# Side-chain substitutions in a minibinder against ribosome-binding factor A

The target was ribosome-binding factor A from Pseudomonadota.

Target sequence: MKKSANRATRMADQIQKDIMAILRAKVKDPRISWVTVNDVEVTNDYSLAKIYYSVLQTEQRDGIAKALESAKGFIRSELSKGLTTYTVPQLKFIFDESLERGSHILSLISKVADEYGEESETENKDVDEKNSQ

Starting binder: SEEEKLYKRIAKIFRNFLENILDMMRRLPDSDPEKKEKHRRMGIDLAELYKEYARENGYEPDEDILKLYERFMQ

Here is the predicted structure of the unmutated complex.
């Protein structure tokens, strides 16, 4: 394992190289631009890629999780272009809980993120968002 | 130790946030300097936060993160 990467490890490495560009440039949901992928694991049968991610604005966690699920098929299709295999794994997005375990760091990161992200929130406040989709 | 493992994971997450912000900044057109500057300031502030976090936990800041910080300062 350590000296010779198996096919699953090579596939995971390729997905990790490609995923951020796809999320930022190809997915049209602005919420996703603040997602970072920390790690990718591919199961030994190559059927599943576990994609561990963090979000800069943690109060948007639930919305971002829904956005990733909605875009999952598109993201999988884009990832397949960089894979040389006939097997393309299904994707599972898994939230990385490490920031919550760090002492107070999550709230400090959120303050920085909110300070620079408030512009888009403020611009949309005039729109009635109650029960709208 | 578990504390060291957690620190290393959080440092990796900081590095990933900073790389993401730098990439977003570089993709913005030169005709939008305010948005580029906003991303640059965010990167600086987040890198400073990481440096404080490392110090508070008794670690020297990671060299690769310091290099990212320098790229934002340009």
């Amino acid at each position: 394992m350590k000296k010779s990467a198996n096919r699953a490890t090579r596939m995971a490495d390729q997905i990790q190289k490609d995923i951020m560009a796809i999320l930022r440039a190809k997915v049209k949901d602005p919420r996703i631009s603040w997602v970072t992928v920390n790690d990718v694991e591919v199961t030994n049968d190559y059927s599943l890629a576990k994609i561990y991610y963090s979000v800069l604005q943690t109060e948007q966690r639930d919305g971002i999780a829904k956005a990733l699920e909605s875009a999952k098929g598109f993201i999988r299709s884009e990832l397949s272009k960089g894979l040389t295999t006939y097997t393309v794994p299904q994707l599972k997005f898994i939230f990385d809980e490490s920031l919550e375990r760090g002492s107070h760091i999550l709230s400090l990161i959120s303050k920085v993120a909110d300070e620079y992200g408030e512009e888009s929130e403020t611009e949309n406040k005039d729109v009635d968002e109650k029960n709208s989709q | 130790s578990e504390e060291e493992k957690l620190y290393k994971r959080i440092a990796k997450i900081f590095r990933n946030f900073l790389e993401n912000i730098l990439d977003m900044m570089r993709r913005l057109p030169d005709s939008d300097p305010e948005k580029k500057e906003k991303h640059r300031r965010m990167g600086i502030d987040l890198a400073e936060l990481y440096k404080e976090y490392a110090r508070e936990n008794g670690y020297e800041p990671d060299e690769d993160i310091l290099k990212l910080y320098e790229r934002f300062m340009q």

Every structure and outcome below was predicted by computer, with no laboratory measurement.

## 1. Ile13Tyr and Leu49Trp

Swapped into the starting design, Ile13Tyr and Leu49Trp were predicted to impair binding severely. Binder Ile13, on the first helix, had rested against target Asn38 and Leu99, and Leu49, on the second, against target Ile105, Leu108 and Ile109. The mutant could not be placed reliably. One or both aromatic rings may have crowded the interface, and the starting design remained the incumbent.

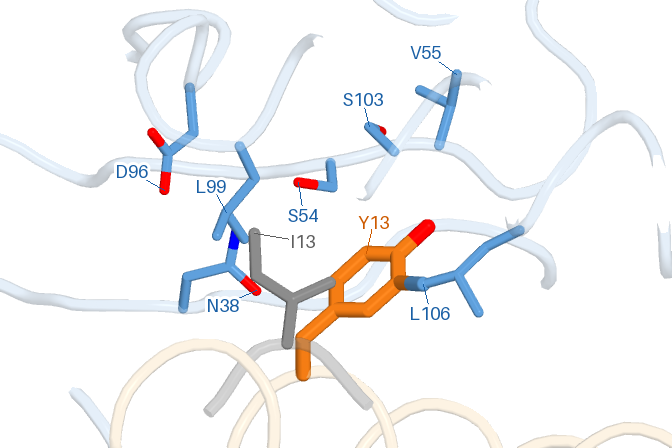
Ile13Tyr, with the old side chain gray, the new one orange, and target residues including Asn38 and Leu99 blue. The close-ups each come from a single predicted structure, whose polar contacts are dashed; the text follows the consensus of the predictions, so the two can differ.

## 2. Met24Tyr and Arg41Val

With Met24Tyr and Arg41Val, the complex was expected to form less readily. On the binder's first helix, Met24 had lain against target Ser33 and Trp34, whereas tyrosine found no stable partner. On the second, Val41 kept arginine's contact with target Tyr116. A rigid ring perhaps fitted less easily than flexible methionine, although either substitution could have been responsible.

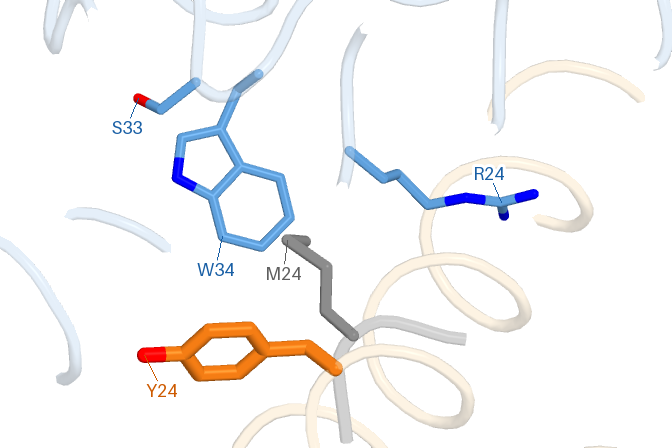
Met24Tyr beside target Arg24, Ser33 and Trp34.

## 3. Phe17Ser and Tyr53Ile

The Phe17Ser and Tyr53Ile mutant looked, in prediction, like a worse binder than the incumbent. Binder Phe17 had covered target Thr36, Ser54, Val55, Leu56 and Leu99, but the small, polar serine only grazed that region. Binder Ile53 still met target Ile105, as tyrosine had. Lost packing at position 17 was the likelier cause, though it was not tested separately.

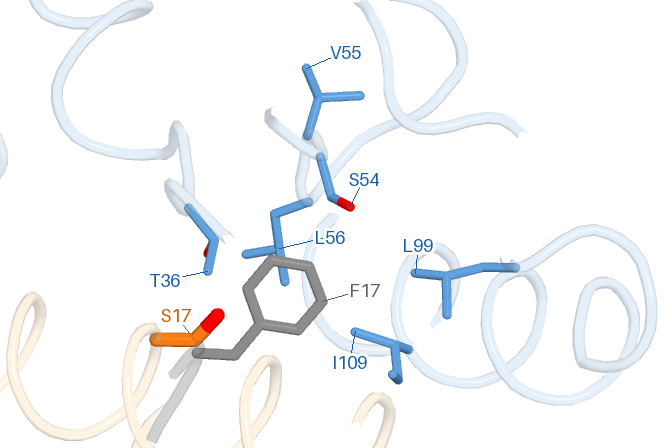
Phe17Ser among target residues including Thr36, Leu56 and Leu99.

## 4. Lys38Met and Leu46Val

Given Lys38Met and Leu46Val, predicted binding dropped. On the binder's second helix, Lys38 had formed a salt bridge with target Glu119, and Leu46 had nestled against target Ile109 and Val112. Methionine lacks the charge and valine has a shorter reach, but without a dependable model of the complex, neither explanation could be checked.

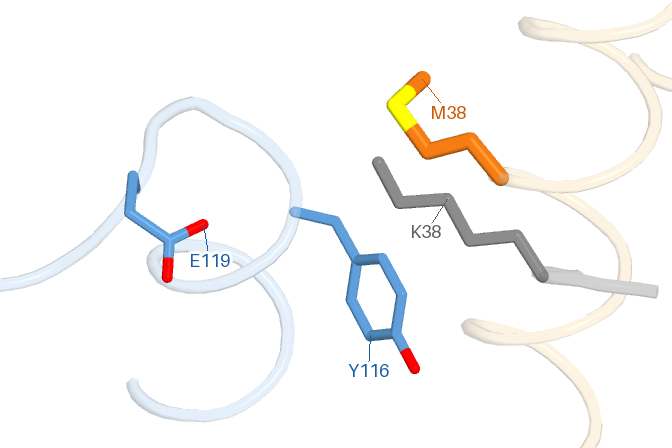
Lys38Met near target Tyr116 and Glu119.

## 5. Lys12Ala

Engineered into the incumbent, Lys12Ala loosened modelled binding. Binder Lys12, on the first helix, had donated a hydrogen bond to the backbone of target Asn38, which alanine's methyl group could only brush. That loss plausibly contributed, as did lost packing elsewhere, including that of binder Phe17 against target Leu99.

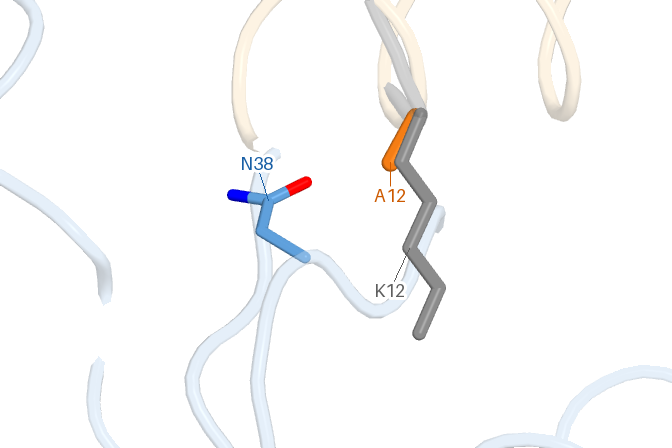
Lys12Ala beside target Asn38, with the old binder superimposed on the new pose.

## 6. Lys12Ala and Phe17Tyr

Together, Lys12Ala and Phe17Tyr rendered the binder more potent in predicted binding. The binder shifted, and Tyr17 lay against target Trp34, Leu56 and Ile109 while hydrogen bonding to the Leu56 backbone. Binder Ile10 and Ile13 both gained contact with target Leu106, and Ala12 merely skimmed target Thr36.

Because Lys12Ala alone had been unfavorable, the gain pointed to tyrosine, which probably anchored the ring through its added hydroxyl. Both substitutions were carried forward.

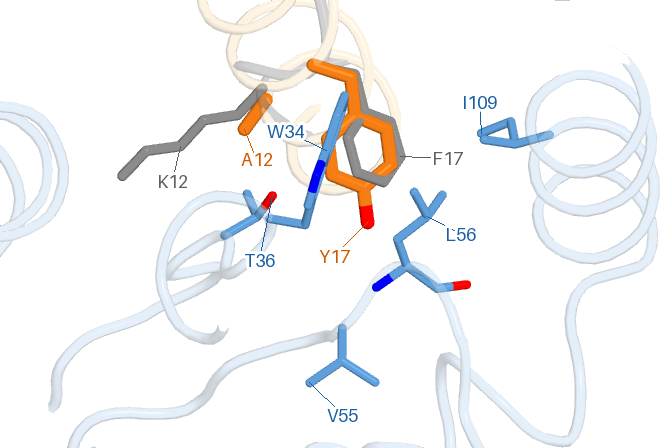
Phe17Tyr and Lys12Ala near target Trp34, Thr36, Leu56 and Ile109, with the old binder superimposed on the new pose.

## 7. Met42Ala and Leu46Ile

Introduced into the new incumbent, Met42Ala and Leu46Ile greatly impaired computed binding. On the second helix, binder Met42 had contacted target Ala113 and Tyr116, and Leu46 had contacted target Ile109 and Val112. No trustworthy arrangement emerged for the mutant. Truncating one side chain and moving the branch point of the other may have spoiled the fit along this target helix.

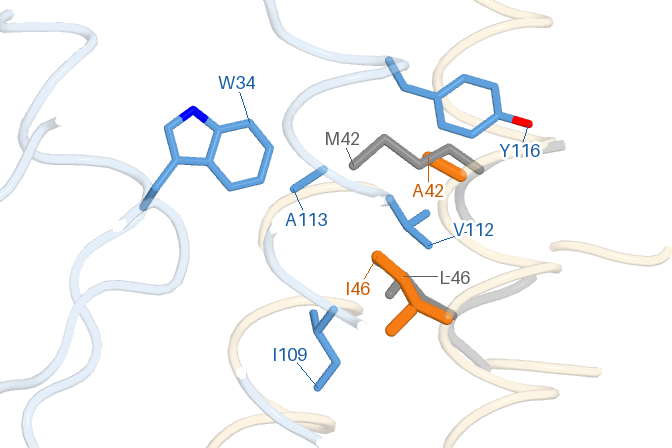
Met42Ala and Leu46Ile with target Trp34, Ile109, Val112, Ala113 and Tyr116.

## 8. Arg9Lys and Asn20Ile

With Arg9Lys and Asn20Ile, both on the first helix, the complex was predicted to form more readily. Binder Lys9 retained arginine's salt bridge to target Asp96 and contact with Asn38, and added a hydrogen bond to target Ser98 and packing against Leu99. Binder Asn20 had touched target Ser33 and Trp34; isoleucine met only the tryptophan, offering its ring a nonpolar surface. Either change could have helped, and both entered the incumbent.

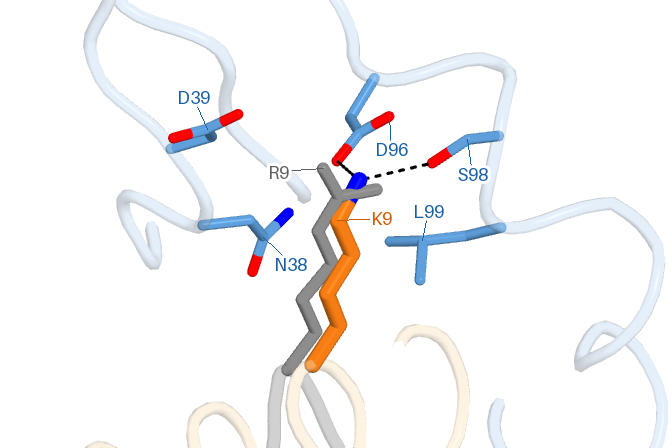
Arg9Lys among target residues including Asn38, Asp96, Ser98 and Leu99.

## 9. Lys38Tyr and Arg41Lys

As modelled, the Lys38Tyr and Arg41Lys mutant looked like a far worse binder than the incumbent. Both original binder residues had leaned on target Tyr116. Binder Lys41 kept that contact, but Tyr38 scarcely made it. Removing a positive charge near target Glu119 may have mattered, as in mutant 4, although the contacts did not account for so large a decline.

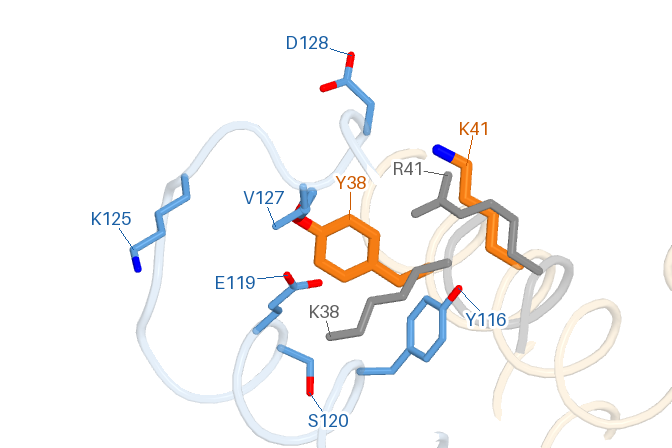
Lys38Tyr and Arg41Lys near target residues including Tyr116 and Glu119.

## 10. Leu6Phe and Ile21Thr

Given Leu6Phe and Ile21Thr, computed binding fell. On the first helix, binder Leu6 had reached target Leu99, Arg101 and Gly102, of which phenylalanine kept only Leu99. Binder Ile21 had pressed against target Trp34, which the smaller, more polar threonine hardly reached. Both sites lost packing, so neither could be singled out.

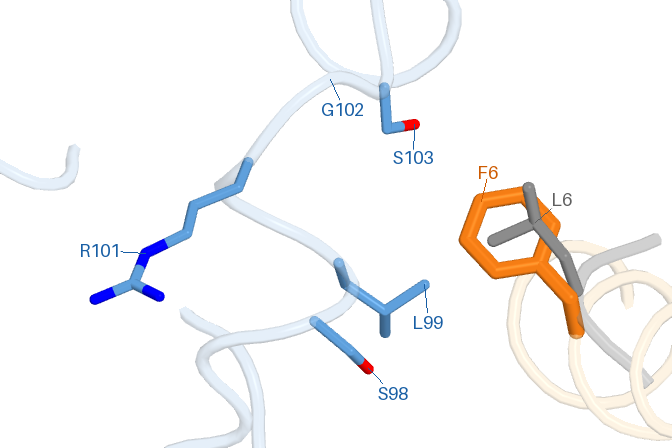
Leu6Phe beside target residues including Leu99, Arg101 and Gly102.

## 11. Arg27Met

Built into the incumbent, Arg27Met left predicted binding about the same. Binder Arg27, on the first helix, had only brushed target Arg24, and methionine made no lasting contact. New interactions elsewhere, including some with target Glu118, brought no clear advantage. The position appeared peripheral, and the substitution was not retained.

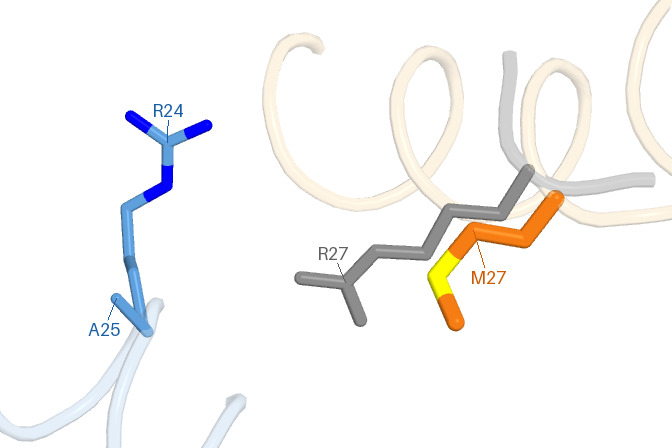
Arg27Met near target Arg24 and Ala25.

## 12. Phe14His

Phe14His was predicted to make the binder less potent at binding. Both rings, projecting from the first helix, lay against target Ile105 and Ile109, so the partners were unchanged. Histidine is more polar, however, and burying its nitrogens against hydrocarbon side chains probably carried a desolvation cost.

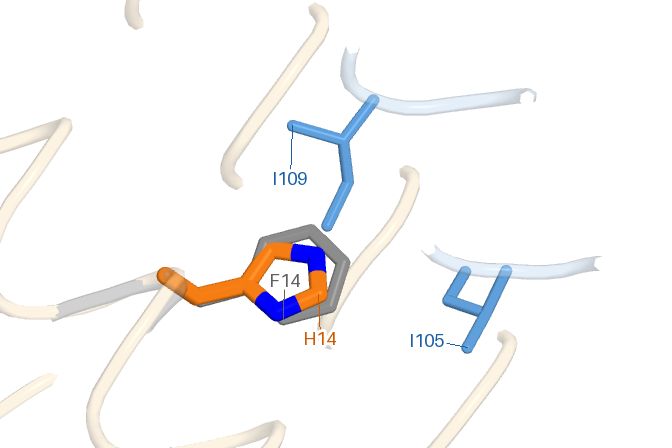
Phe14His against target Ile105 and Ile109.

## 13. Tyr17Leu

Swapped into the incumbent, Tyr17Leu impaired modelled binding. Leucine touched target Trp34 and Thr36 but gave up tyrosine's packing against target Leu56 and Ile109, along with the backbone hydrogen bond. Binder Asn16 also lost its hydrogen bond to target Thr36. Hydrophobicity alone seemed insufficient at a site suited to a long, hydroxyl-tipped ring.

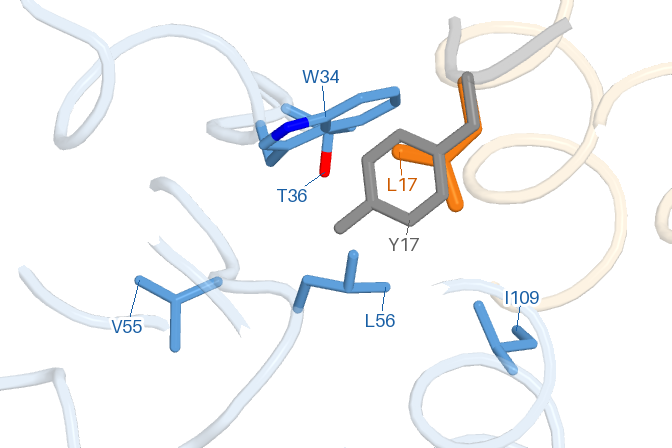
Tyr17Leu among target Trp34, Thr36, Val55, Leu56 and Ile109.

## 14. Met24Lys

Upon the Met24Lys substitution, the complex was expected to form more readily. Lysine lay against target Trp34, as methionine had, while binder Asn16 lost its packing against target Thr36. These contacts did not explain the gain. Lysine can offer an aromatic ring both a flexible hydrocarbon chain and a positive charge, so a cation–π attraction was one possibility. This mutant became the incumbent.

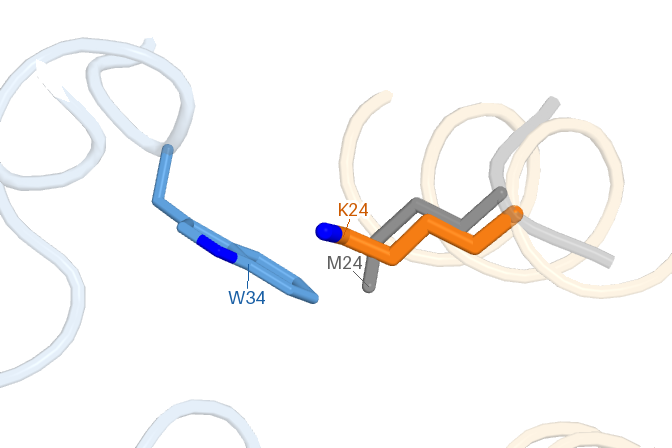
Met24Lys beside target Trp34.

## 15. His39Tyr

The His39Tyr mutant looked like a weaker binder than the incumbent in prediction. Neither histidine nor tyrosine at this second-helix position held a consistent contact with the target, so the interface offered no direct explanation.

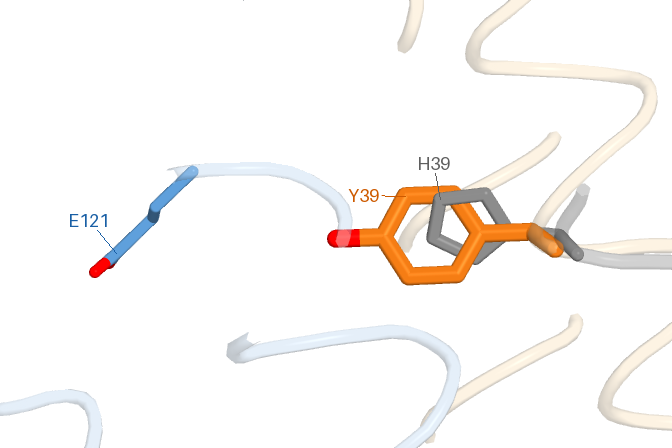
His39Tyr with target Glu121.

## 16. Ile13Val and Tyr17Leu

Given Ile13Val and Tyr17Leu, predicted binding declined. Binder Ile13 had sat against target Thr36 and Leu106, whereas the shorter valine made only glancing contacts. Binder Leu17 again lacked the hydrogen bond to target Leu56. Since Tyr17Leu had already been unfavorable alone, valine's contribution remained uncertain.

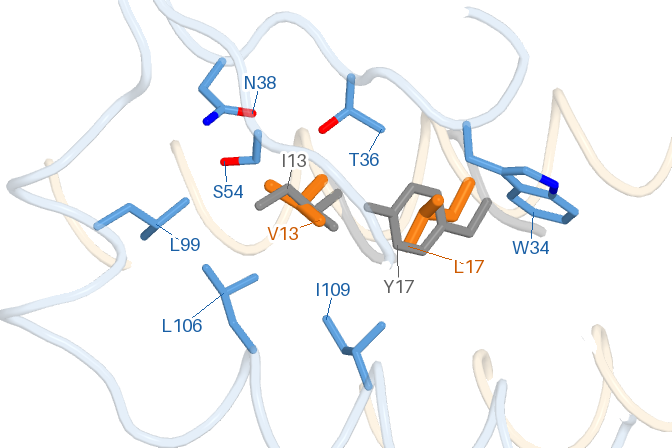
Tyr17Leu and Ile13Val among target residues including Trp34, Thr36 and Leu106.

## What the predictions favored

Mutant 14 was the best design overall, with far better predicted binding than the start and a confidently modelled interface. It carried Arg9Lys, Lys12Ala, Phe17Tyr, Asn20Ile and Met24Lys.

Final binder: SEEEKLYKKIAAIFRNYLEIILDKMRRLPDSDPEKKEKHRRMGIDLAELYKEYARENGYEPDEDILKLYERFMQ

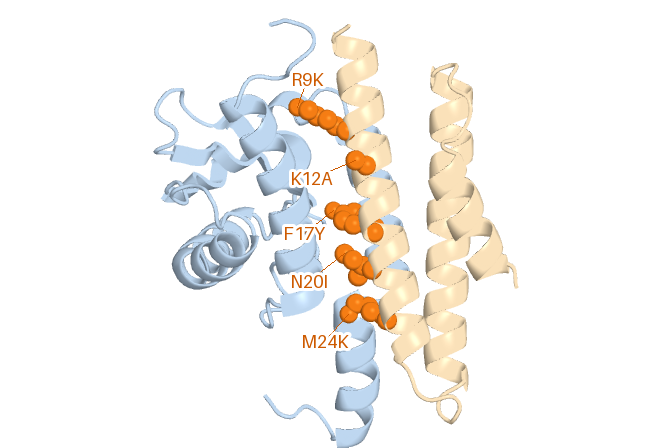
The final complex, with the target pale blue, the binder pale orange and the substituted side chains as orange spheres.

On the binder's first helix, the predictions favored tyrosine at 17, spanning target Trp34, Leu56 and Ile109 and bonding to the Leu56 backbone. They also favored a nonpolar ring at 14 and lysine at 24. Support for Lys9 beside target Asp96, for Ile20 and Ile21 against target Trp34, and for the binder's aliphatic Leu6 and Ile13 came only from paired substitutions.

On the second helix, also judged from pairs, the preferred binder kept hydrophobic Met42, Leu46 and Leu49 along the target helix from Ile105 to Tyr116, and its long, positively charged Lys38 and Arg41 beside that tyrosine.

The predictions argued against a small or purely aliphatic residue at binder position 17, histidine at 14, tyrosine at 39, and alanine at 12 without Tyr17. They most strongly disfavored pairing bulky aromatics at 13 and 49, alanine at 42 with isoleucine at 46, or tyrosine at 38 with lysine at 41.